The target is the ribosomal silencing factor RsfS from Cyanobacteriota.

Target sequence: MAEAVSPQKPSPDPSRPRLNLDDSHQLALLAAEACDDRKAGDIVLLRVEEISSIADWFVIATGFSDVQVRAIARSVEDKIEDESGGRLPLRKEGQKEGRWILLDYGEVIVHALTPDERSYYDLESFWGHGEKEVYLGSEQDSPA

Starting minibinder sequence: SREAYRRIKELLAAGRLEEAIDIAVRAFLEDPDAPLPLTFALRVVRERGAREGIRAVERLIERVRASGVELSEEQEEKLRSLEELLERMKRRAQ

Predicted starting complex, target first:
């Protein structure tokens, strides 16, 4: 089951709810926004509650080179740190090769991968009957 | 390593968990920065449940420590990170 999501409009207005980053879904949406800031492809949020002993959400995004994968990961780190008053990932993996970088925030795990790695590891198969949200990126978030 | 991931999938499907753990140990020692221990844990939890995932990660850590190899600074750091993941898995499973 997939549900489309996109950044709220208008982003800097008083009607936008303040983020509660203790809410794992809101943290996942912030991470997805950070991926979109770097033009990541095919951004999805997977509710992985059938593997809830590890995490609540995956955020999965494609970078089309190792350079872009690193840029996506850095954008996630910077945006979460900025919006959370200093929150850092609990662990990071894959930085040396840059083909698949994993950022573990606890209840949310962010995966930035090249297309070949994303296709090969098919992390989306880890969700069974859980929810999938397709993040609709900046192409729909045109300024007025 | 894609080859390690492929072998782990095959061994888990065949019910050969201890051999899958052996592959994961070797992969960790060769490249502790790769996201293979997490993907191993994810697959075990998905296929066998939280308790088996916890045991698999416990066994992985035990075997890395018992390998007889003096661990590099990076291997030590990543092993501590894996121990923290294990504790999270235990907490969330309760």
């Amino acid at each position: 089951m997939a549900e489309a999501v996109s950044p709220q409009k208008p982003s800097p207005d008083p009607s936008r709810p303040r983020l509660n980053l203790d809410d794992s879904h809101q943290l996942a949406l912030l991470a997805a926004e950070a991926c979109d800031d770097r033009k990541a492809g095919d951004i999805v949020l997977l509710r992985v509650e059938e593997i809830s002993s590890i995490a609540d959400w995956f955020v999965i995004a494609t970078g089309f080179s190792d350079v872009q994968v690193r840029a996506i990961a850095r954008s996630v780190e910077d945006k979460i740190e900025d919006e959370s008053g200093g929150r850092l990932p609990l662990r990071k993996e894959g930085q040396k090769e840059g083909r698949w970088i994993l950022l573990d925030y606890g209840e949310v795990i962010v995966h930035a991968l090249t297309p070949d790695e994303r296709s090969y590891y098919d992390l989306e198969s880890f969700w069974g009957h859980g929810e999938k949200e397709v993040y609709l990126g900046s192409e729909q978030d045109s300024p007025a | 390593s894609r080859e390690a991931y492929r072998r782990i999938k095959e061994l888990l499907a065949a019910g050969r968990l201890e051999e899958a753990i052996d592959i994961a140990v070797r992969a960790f020692l060769e490249d502790p920065d790769a996201p293979l221990p997490l993907t191993f844990a994810l697959r075990v939890v998905r296929e066998r449940g939280a308790r088996e995932g916890i045991r698999a990660v416990e066994r992985l850590i035990e075997r890395v420590r018992a390998s007889g190899v003096e661990l590099s600074e990076e291997q030590e750091e990543k092993l501590r990170s894996l121990e923290e993941l294990l504790e999270r898995m235990k907490r969330r499973a309760q």

All structures and effects come from comparing computer-predicted complexes, not from measurement.

## Variant 1

Combining p.Arg46Gln and p.Leu85Glu in the starting binder, the first incumbent, is predicted to impair binding severely. Originally, Arg46 in helix 3 rests against target Phe126, while Leu85 in helix 5 grazes target Arg91. The variant cannot be placed reliably, so its contacts are unknown and neither substitution can be singled out.

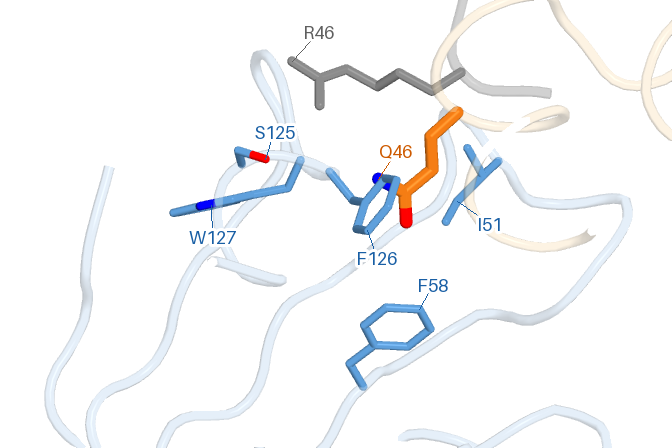
Binder p.Arg46Gln overlaid on the incumbent's pose, with the old side chain gray, the new one orange and target residues, including Phe126 and Trp127, blue. Only one of the repeated predictions is pictured each time, with dashes for its possible hydrogen bonds; only those that persist from model to model count as bonds in the text.

## Variant 2

With p.Arg46Pro, computed binding falls steeply. Proline still meets target Phe126 and adds Trp127, but binder Asp33 loses its hydrogen bonds to target Gly94. Lacking an amide hydrogen, proline may distort helix 3 and shift the preceding loop.

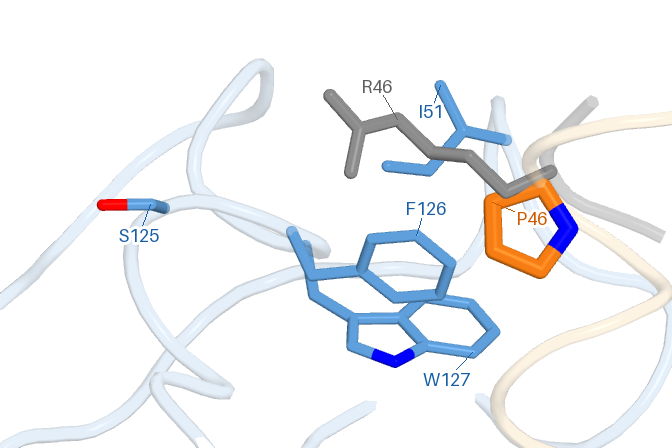
Binder p.Arg46Pro beside target Phe126 and Trp127.

## Variant 3

In helix 1, p.Arg2Lys leaves computed binding essentially unchanged and is not retained. Lysine preserves the salt bridge to target Glu117 and the backbone hydrogen bond with Tyr120, suggesting that either cation serves.

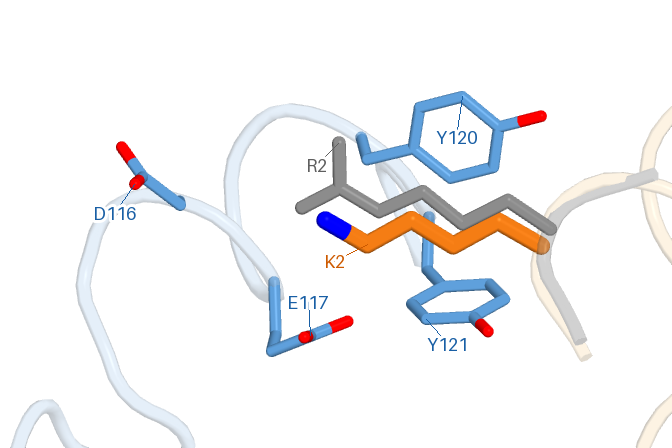
Binder p.Arg2Lys with target Glu117, Tyr120 and Tyr121.

## Variant 4

The helix 3 substitution p.Leu38Tyr is predicted to impair binding. Tyrosine keeps leucine's contacts with target Leu102 and Ile109, reaches Arg91 and hydrogen-bonds to Asp104. These added contacts do not explain the decline.

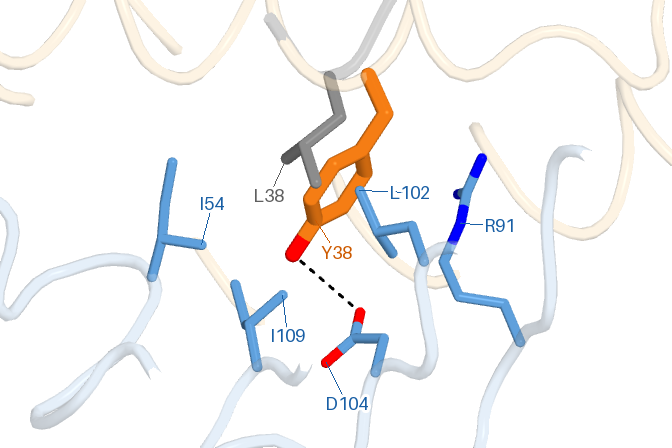
Binder p.Leu38Tyr among target Arg91, Leu102, Asp104 and Ile109.

## Variant 5

Computed binding drops sharply with p.Tyr5Trp and p.Ser81Asp. In helix 1, tryptophan lies against target Tyr120 and Tyr121 but forfeits tyrosine's hydrogen bond to the Tyr121 backbone. In helix 5, aspartate forms a backbone hydrogen bond with serine's partner, target Arg91, but no salt bridge. Either change could be responsible.

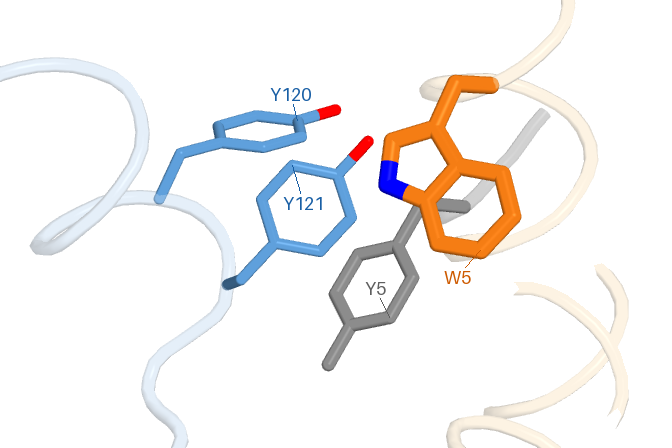
Binder p.Tyr5Trp beside target Tyr120 and Tyr121.

## Variant 6

Together, p.Glu74Asp and p.Met89Leu in helix 5 are predicted to impair binding greatly. The incumbent's Glu74 pairs with target Lys96, and its Met89 touches target Ile54. No dependable complex emerges; although conservative, both substitutions shorten a reach that may matter.

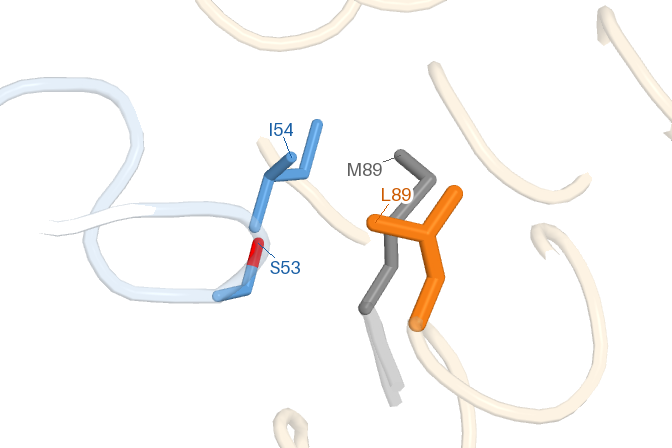
Binder p.Met89Leu near target Ser53 and Ile54.

## Variant 7

The loop substitution p.Asp33His sends computed binding far down. Aspartate hydrogen-bonds to the backbone of target Gly94, Gln95 and Lys96, whereas histidine merely leans on Lys96. A compact carboxylate probably suits this stretch of backbone better than a ring does.

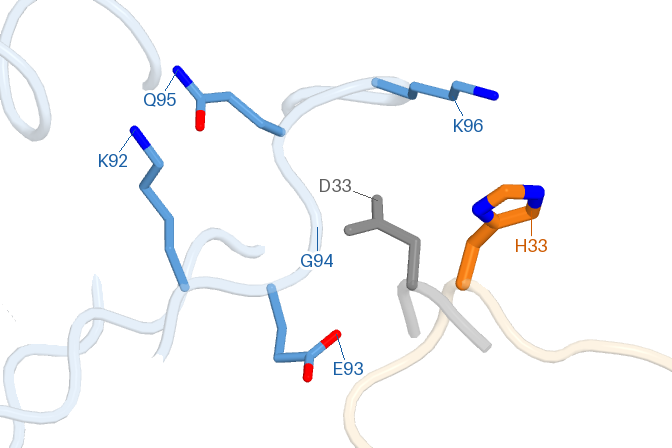
Binder p.Asp33His with target Gly94, Gln95 and Lys96.

## Variant 8

Pairing p.Tyr5Arg with p.Leu82Glu is predicted to impair binding heavily. Arginine still hydrogen-bonds to target Tyr121, though no longer to its backbone. In helix 5, a leucine that skims target Arg91 becomes a carboxylate near target Glu93, and binder Lys78 loses its bond to target Lys92. Charge repulsion may contribute.

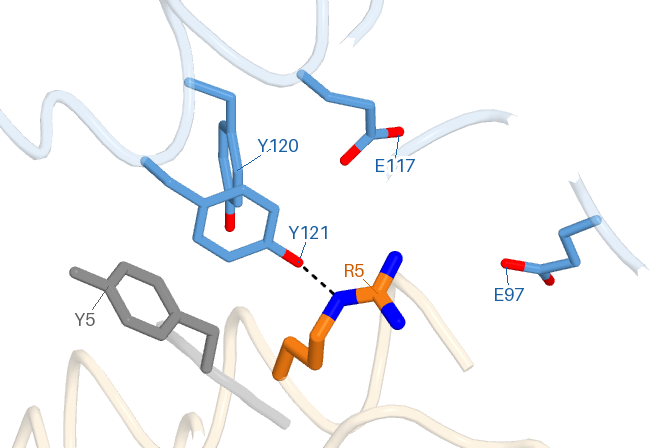
Binder p.Tyr5Arg near target Tyr120 and Tyr121.

## Variant 9

With p.Ala34Gly and p.Arg88Gln, computed binding goes up, and both pass into the new incumbent. Binder loop position 34 remains marginal to the interface. In helix 5, Arg88 gives up a salt bridge to target Asp104 and a bond to the Ile54 backbone, while its replacement hydrogen-bonds to target Arg91. A neutral amide beside that cation may help, as may a more flexible loop, but their contributions cannot be separated.

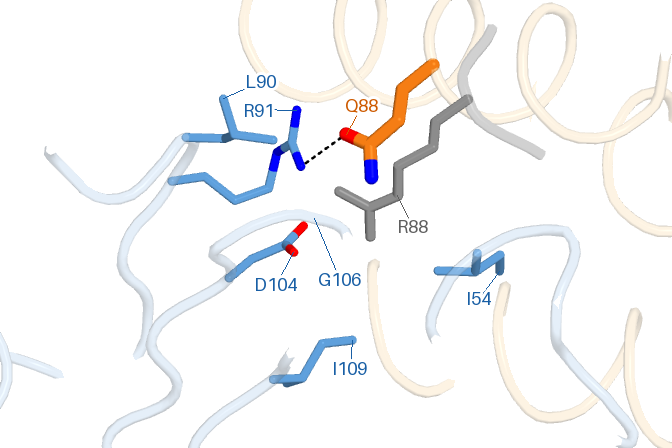
Binder p.Arg88Gln among target Ile54, Arg91 and Asp104.

## Variant 10

Introducing p.Asp33Leu lowers computed binding drastically. Leucine touches target Glu97 in place of aspartate's hydrogen bonds along Gly94 to Lys96. As with histidine, losing this polar network is the likely cost.

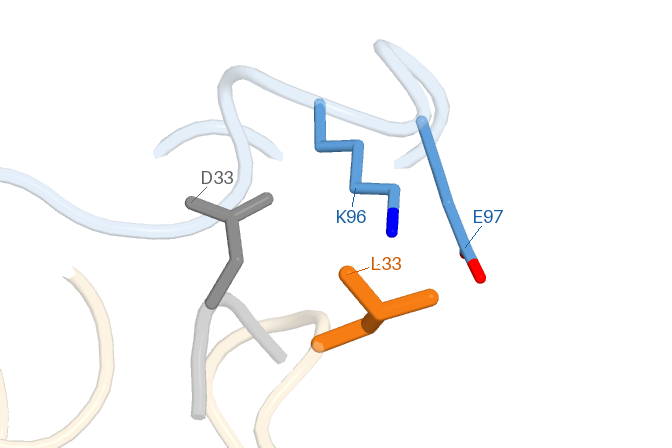
Binder p.Asp33Leu near target Lys96 and Glu97, with the incumbent overlaid on the variant's pose.

## Variant 11

The combination of p.Leu38Pro and p.Arg92Val is predicted to impair binding severely, leaving no trustworthy arrangement. In the incumbent, Leu38 contacts target Leu102 and Asp104, while Arg92 in helix 5 bonds to target Asp56 and the Ser52 backbone. Proline may disrupt helix 3, and valine cannot supply those polar bonds.

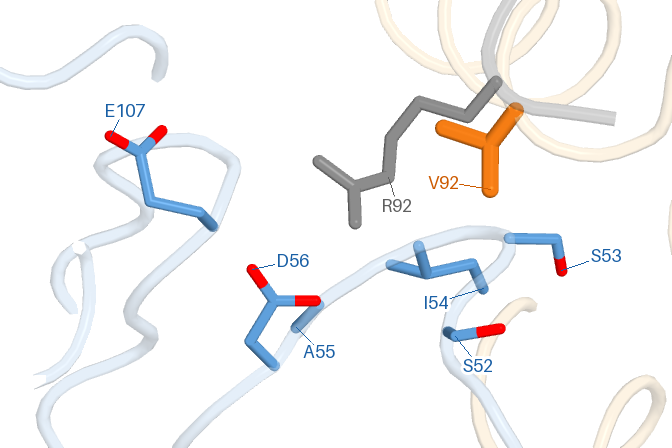
Binder p.Arg92Val overlaid on the incumbent's pose, beside target Ser52, Ser53 and Asp56.

## Variant 12

Computed binding plunges when helix 3 carries p.Leu38Ala and p.Ala41Pro, and the binder's placement becomes uncertain. Alanine offers less surface to target Leu102, while proline, at a position that only brushes target Ile54, may kink the helix.

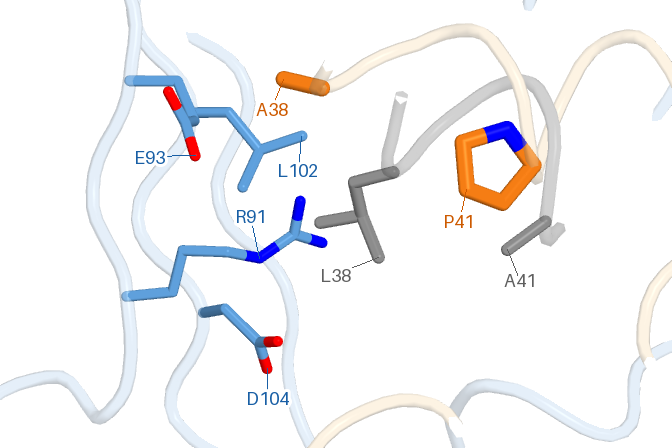
Binder p.Leu38Ala and p.Ala41Pro with target Arg91, Leu102 and Asp104.

## Variant 13

Jointly, p.Pro35Arg and p.Ser81Leu are predicted to impair binding greatly. Early in helix 3, proline sits against target Trp100 and Leu102; arginine keeps only Trp100. Leucine touches target Arg91 but cannot reproduce serine's hydrogen bond. Binder Asp33 also loses its main-chain bond to target Gly94, so several losses may combine.

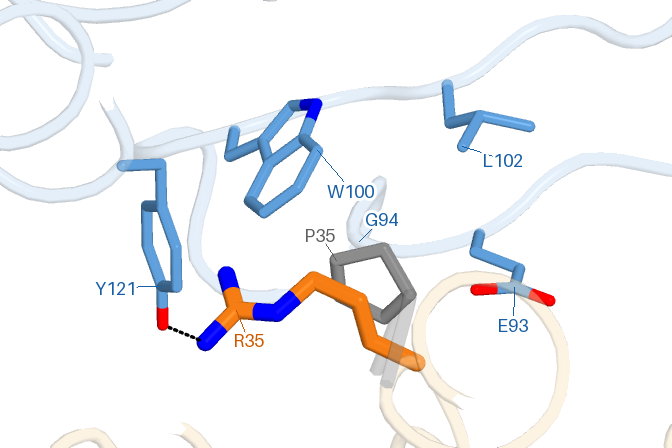
Binder p.Pro35Arg near target Gly94, Trp100 and Leu102.

## Variant 14

With p.Ala50Gln and p.Lys78Glu, computed binding goes down steeply and no reliable complex is obtained. Ala50 in binder helix 4 scarcely reaches target Ser53, whereas Lys78 in helix 5 bonds to the target's Lys92 backbone and pairs with its Glu93. Charge reversal there is a plausible, though unisolated, cause.

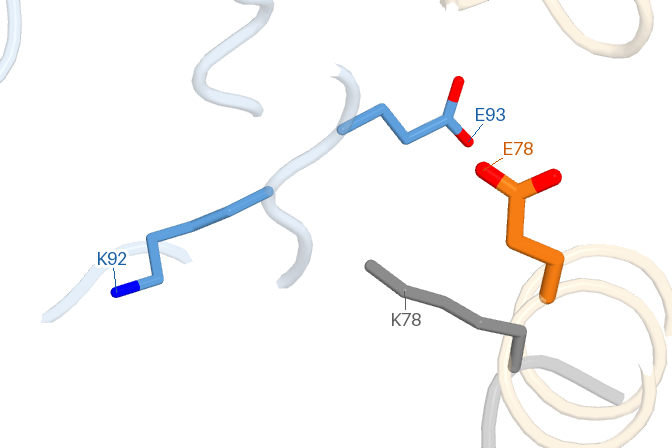
Binder p.Lys78Glu beside target Lys92 and Glu93.

## Variant 15

The helix 3 substitution p.Leu42Met is predicted to improve binding and joins the incumbent. Methionine retains leucine's contacts with target Ile54, Phe58 and Trp127 and exchanges Ile109 for Ile51. Its longer, unbranched side chain probably conforms better to this hydrophobic patch.

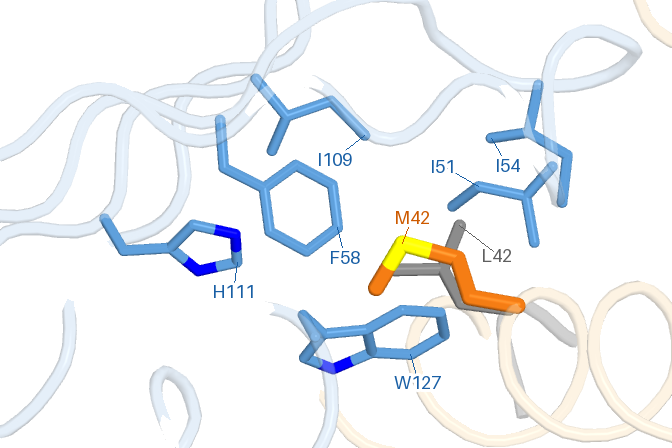
Binder p.Leu42Met among target Ile51, Ile54, Phe58 and Trp127.

## Variant 16

Computed binding holds roughly level with p.Arg2Tyr and p.Leu38Phe, and neither is kept. Tyrosine replaces the salt bridge to target Glu117 with a hydrogen bond and removes a positive charge near target Arg99. Phenylalanine adds target Ile54 and Ile109 to leucine's contacts. Both may be tolerated, or their effects may cancel.

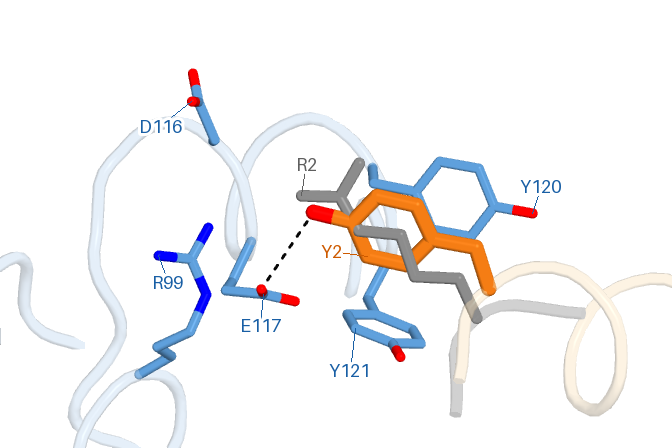
Binder p.Arg2Tyr with target Arg99, Glu117 and Tyr120.

## Variant 17

Combining p.Tyr5Asp with p.Asp33Gln is predicted to impair binding severely. Binder position 5 still touches target Tyr121, now without an aromatic ring. Glutamine keeps the main-chain bond to target Gly94 but loses aspartate's other hydrogen bonds, echoing earlier replacements there without proving the cause.

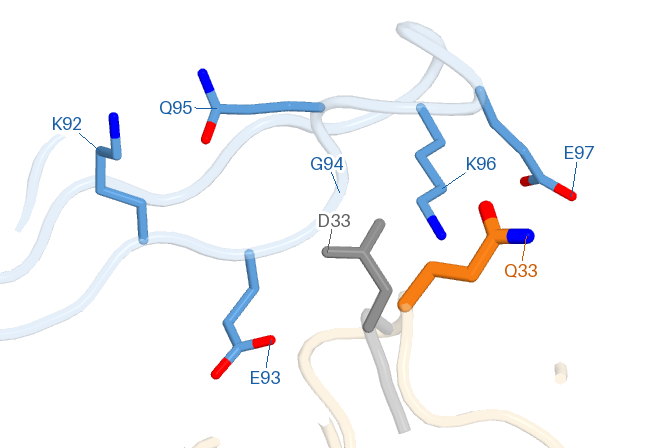
Binder p.Asp33Gln beside target Gly94, Gln95 and Lys96.

## Variant 18

With p.Leu38Tyr and p.Glu47Ser, computed binding is about the same, and the incumbent stands. Tyrosine hydrogen-bonds to target Arg91 and Asp104, while binder Ser81 loses its own bond to that arginine. In helix 3, serine gives up glutamate's faint contact with target Phe126. The contrast with variant 4 may reflect this second substitution or the changed incumbent.

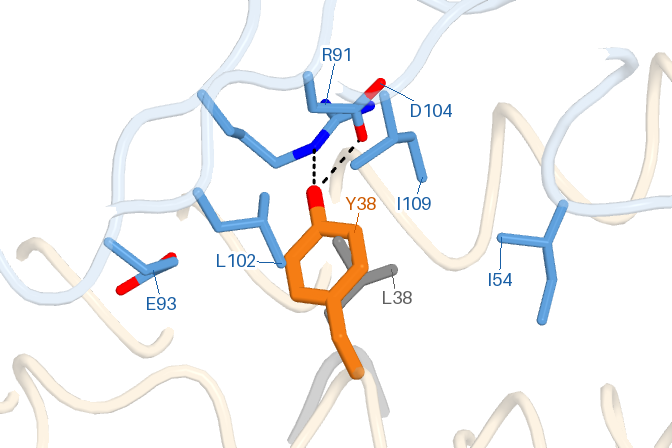
Binder p.Leu38Tyr among target Arg91, Glu93, Leu102 and Asp104.

## What the predictions favor

The best design overall carries p.Ala34Gly, p.Leu42Met and p.Arg88Gln, and is predicted to bind better than the starting design, through a confidently modelled interface.

Final sequence: SREAYRRIKELLAAGRLEEAIDIAVRAFLEDPDGPLPLTFAMRVVRERGAREGIRAVERLIERVRASGVELSEEQEEKLRSLEELLEQMKRRAQ

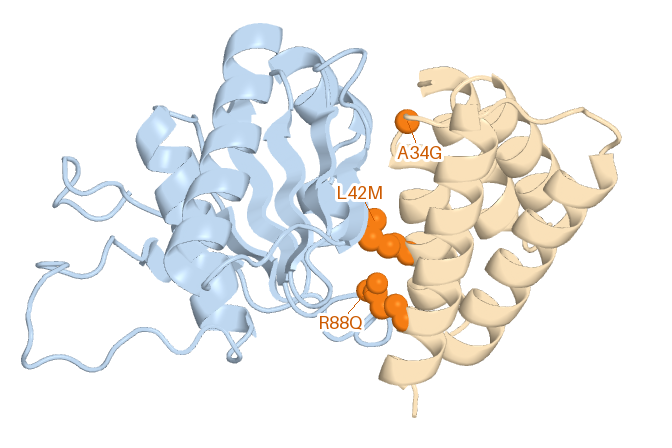
The whole final complex, with the target pale blue, the binder pale orange and side chains that differ from the start as orange spheres.

The predictions favor an intact helix 3 presenting nonpolar side chains. Binder Pro35 and Thr39 cover target Trp100, binder Leu38 meets target Leu102, and binder Met42 and Val45 engage the patch around target Ile51 and Ile54. Methionine at 42 is the only gain traced to a single substitution, and aromatic rings at 38 show no advantage. Further along, binder Arg43 and Arg46 lie against target Phe126 and Trp127.

Polar contacts surround this core. The best supported is binder Asp33, whose short carboxylate appears matched to the target backbone from Gly94 to Lys96. Helix 5 offers complementary charges, with Glu74, Lys78 and Arg92 facing target Lys96, Glu93 and Asp56 respectively, and directs neutral Ser81 and Gln88 toward target Arg91; these preferences rest on paired substitutions. In helix 1, position 2 accepts arginine or lysine opposite target Glu117, and binder Tyr5 rests on target Tyr121.

The predictions disfavor replacing binder Asp33 or adding prolines within helix 3. Less certainly, they also argue against placing acidic groups near target Glu93 and shortening the binder side chains at 74, 89 and 92.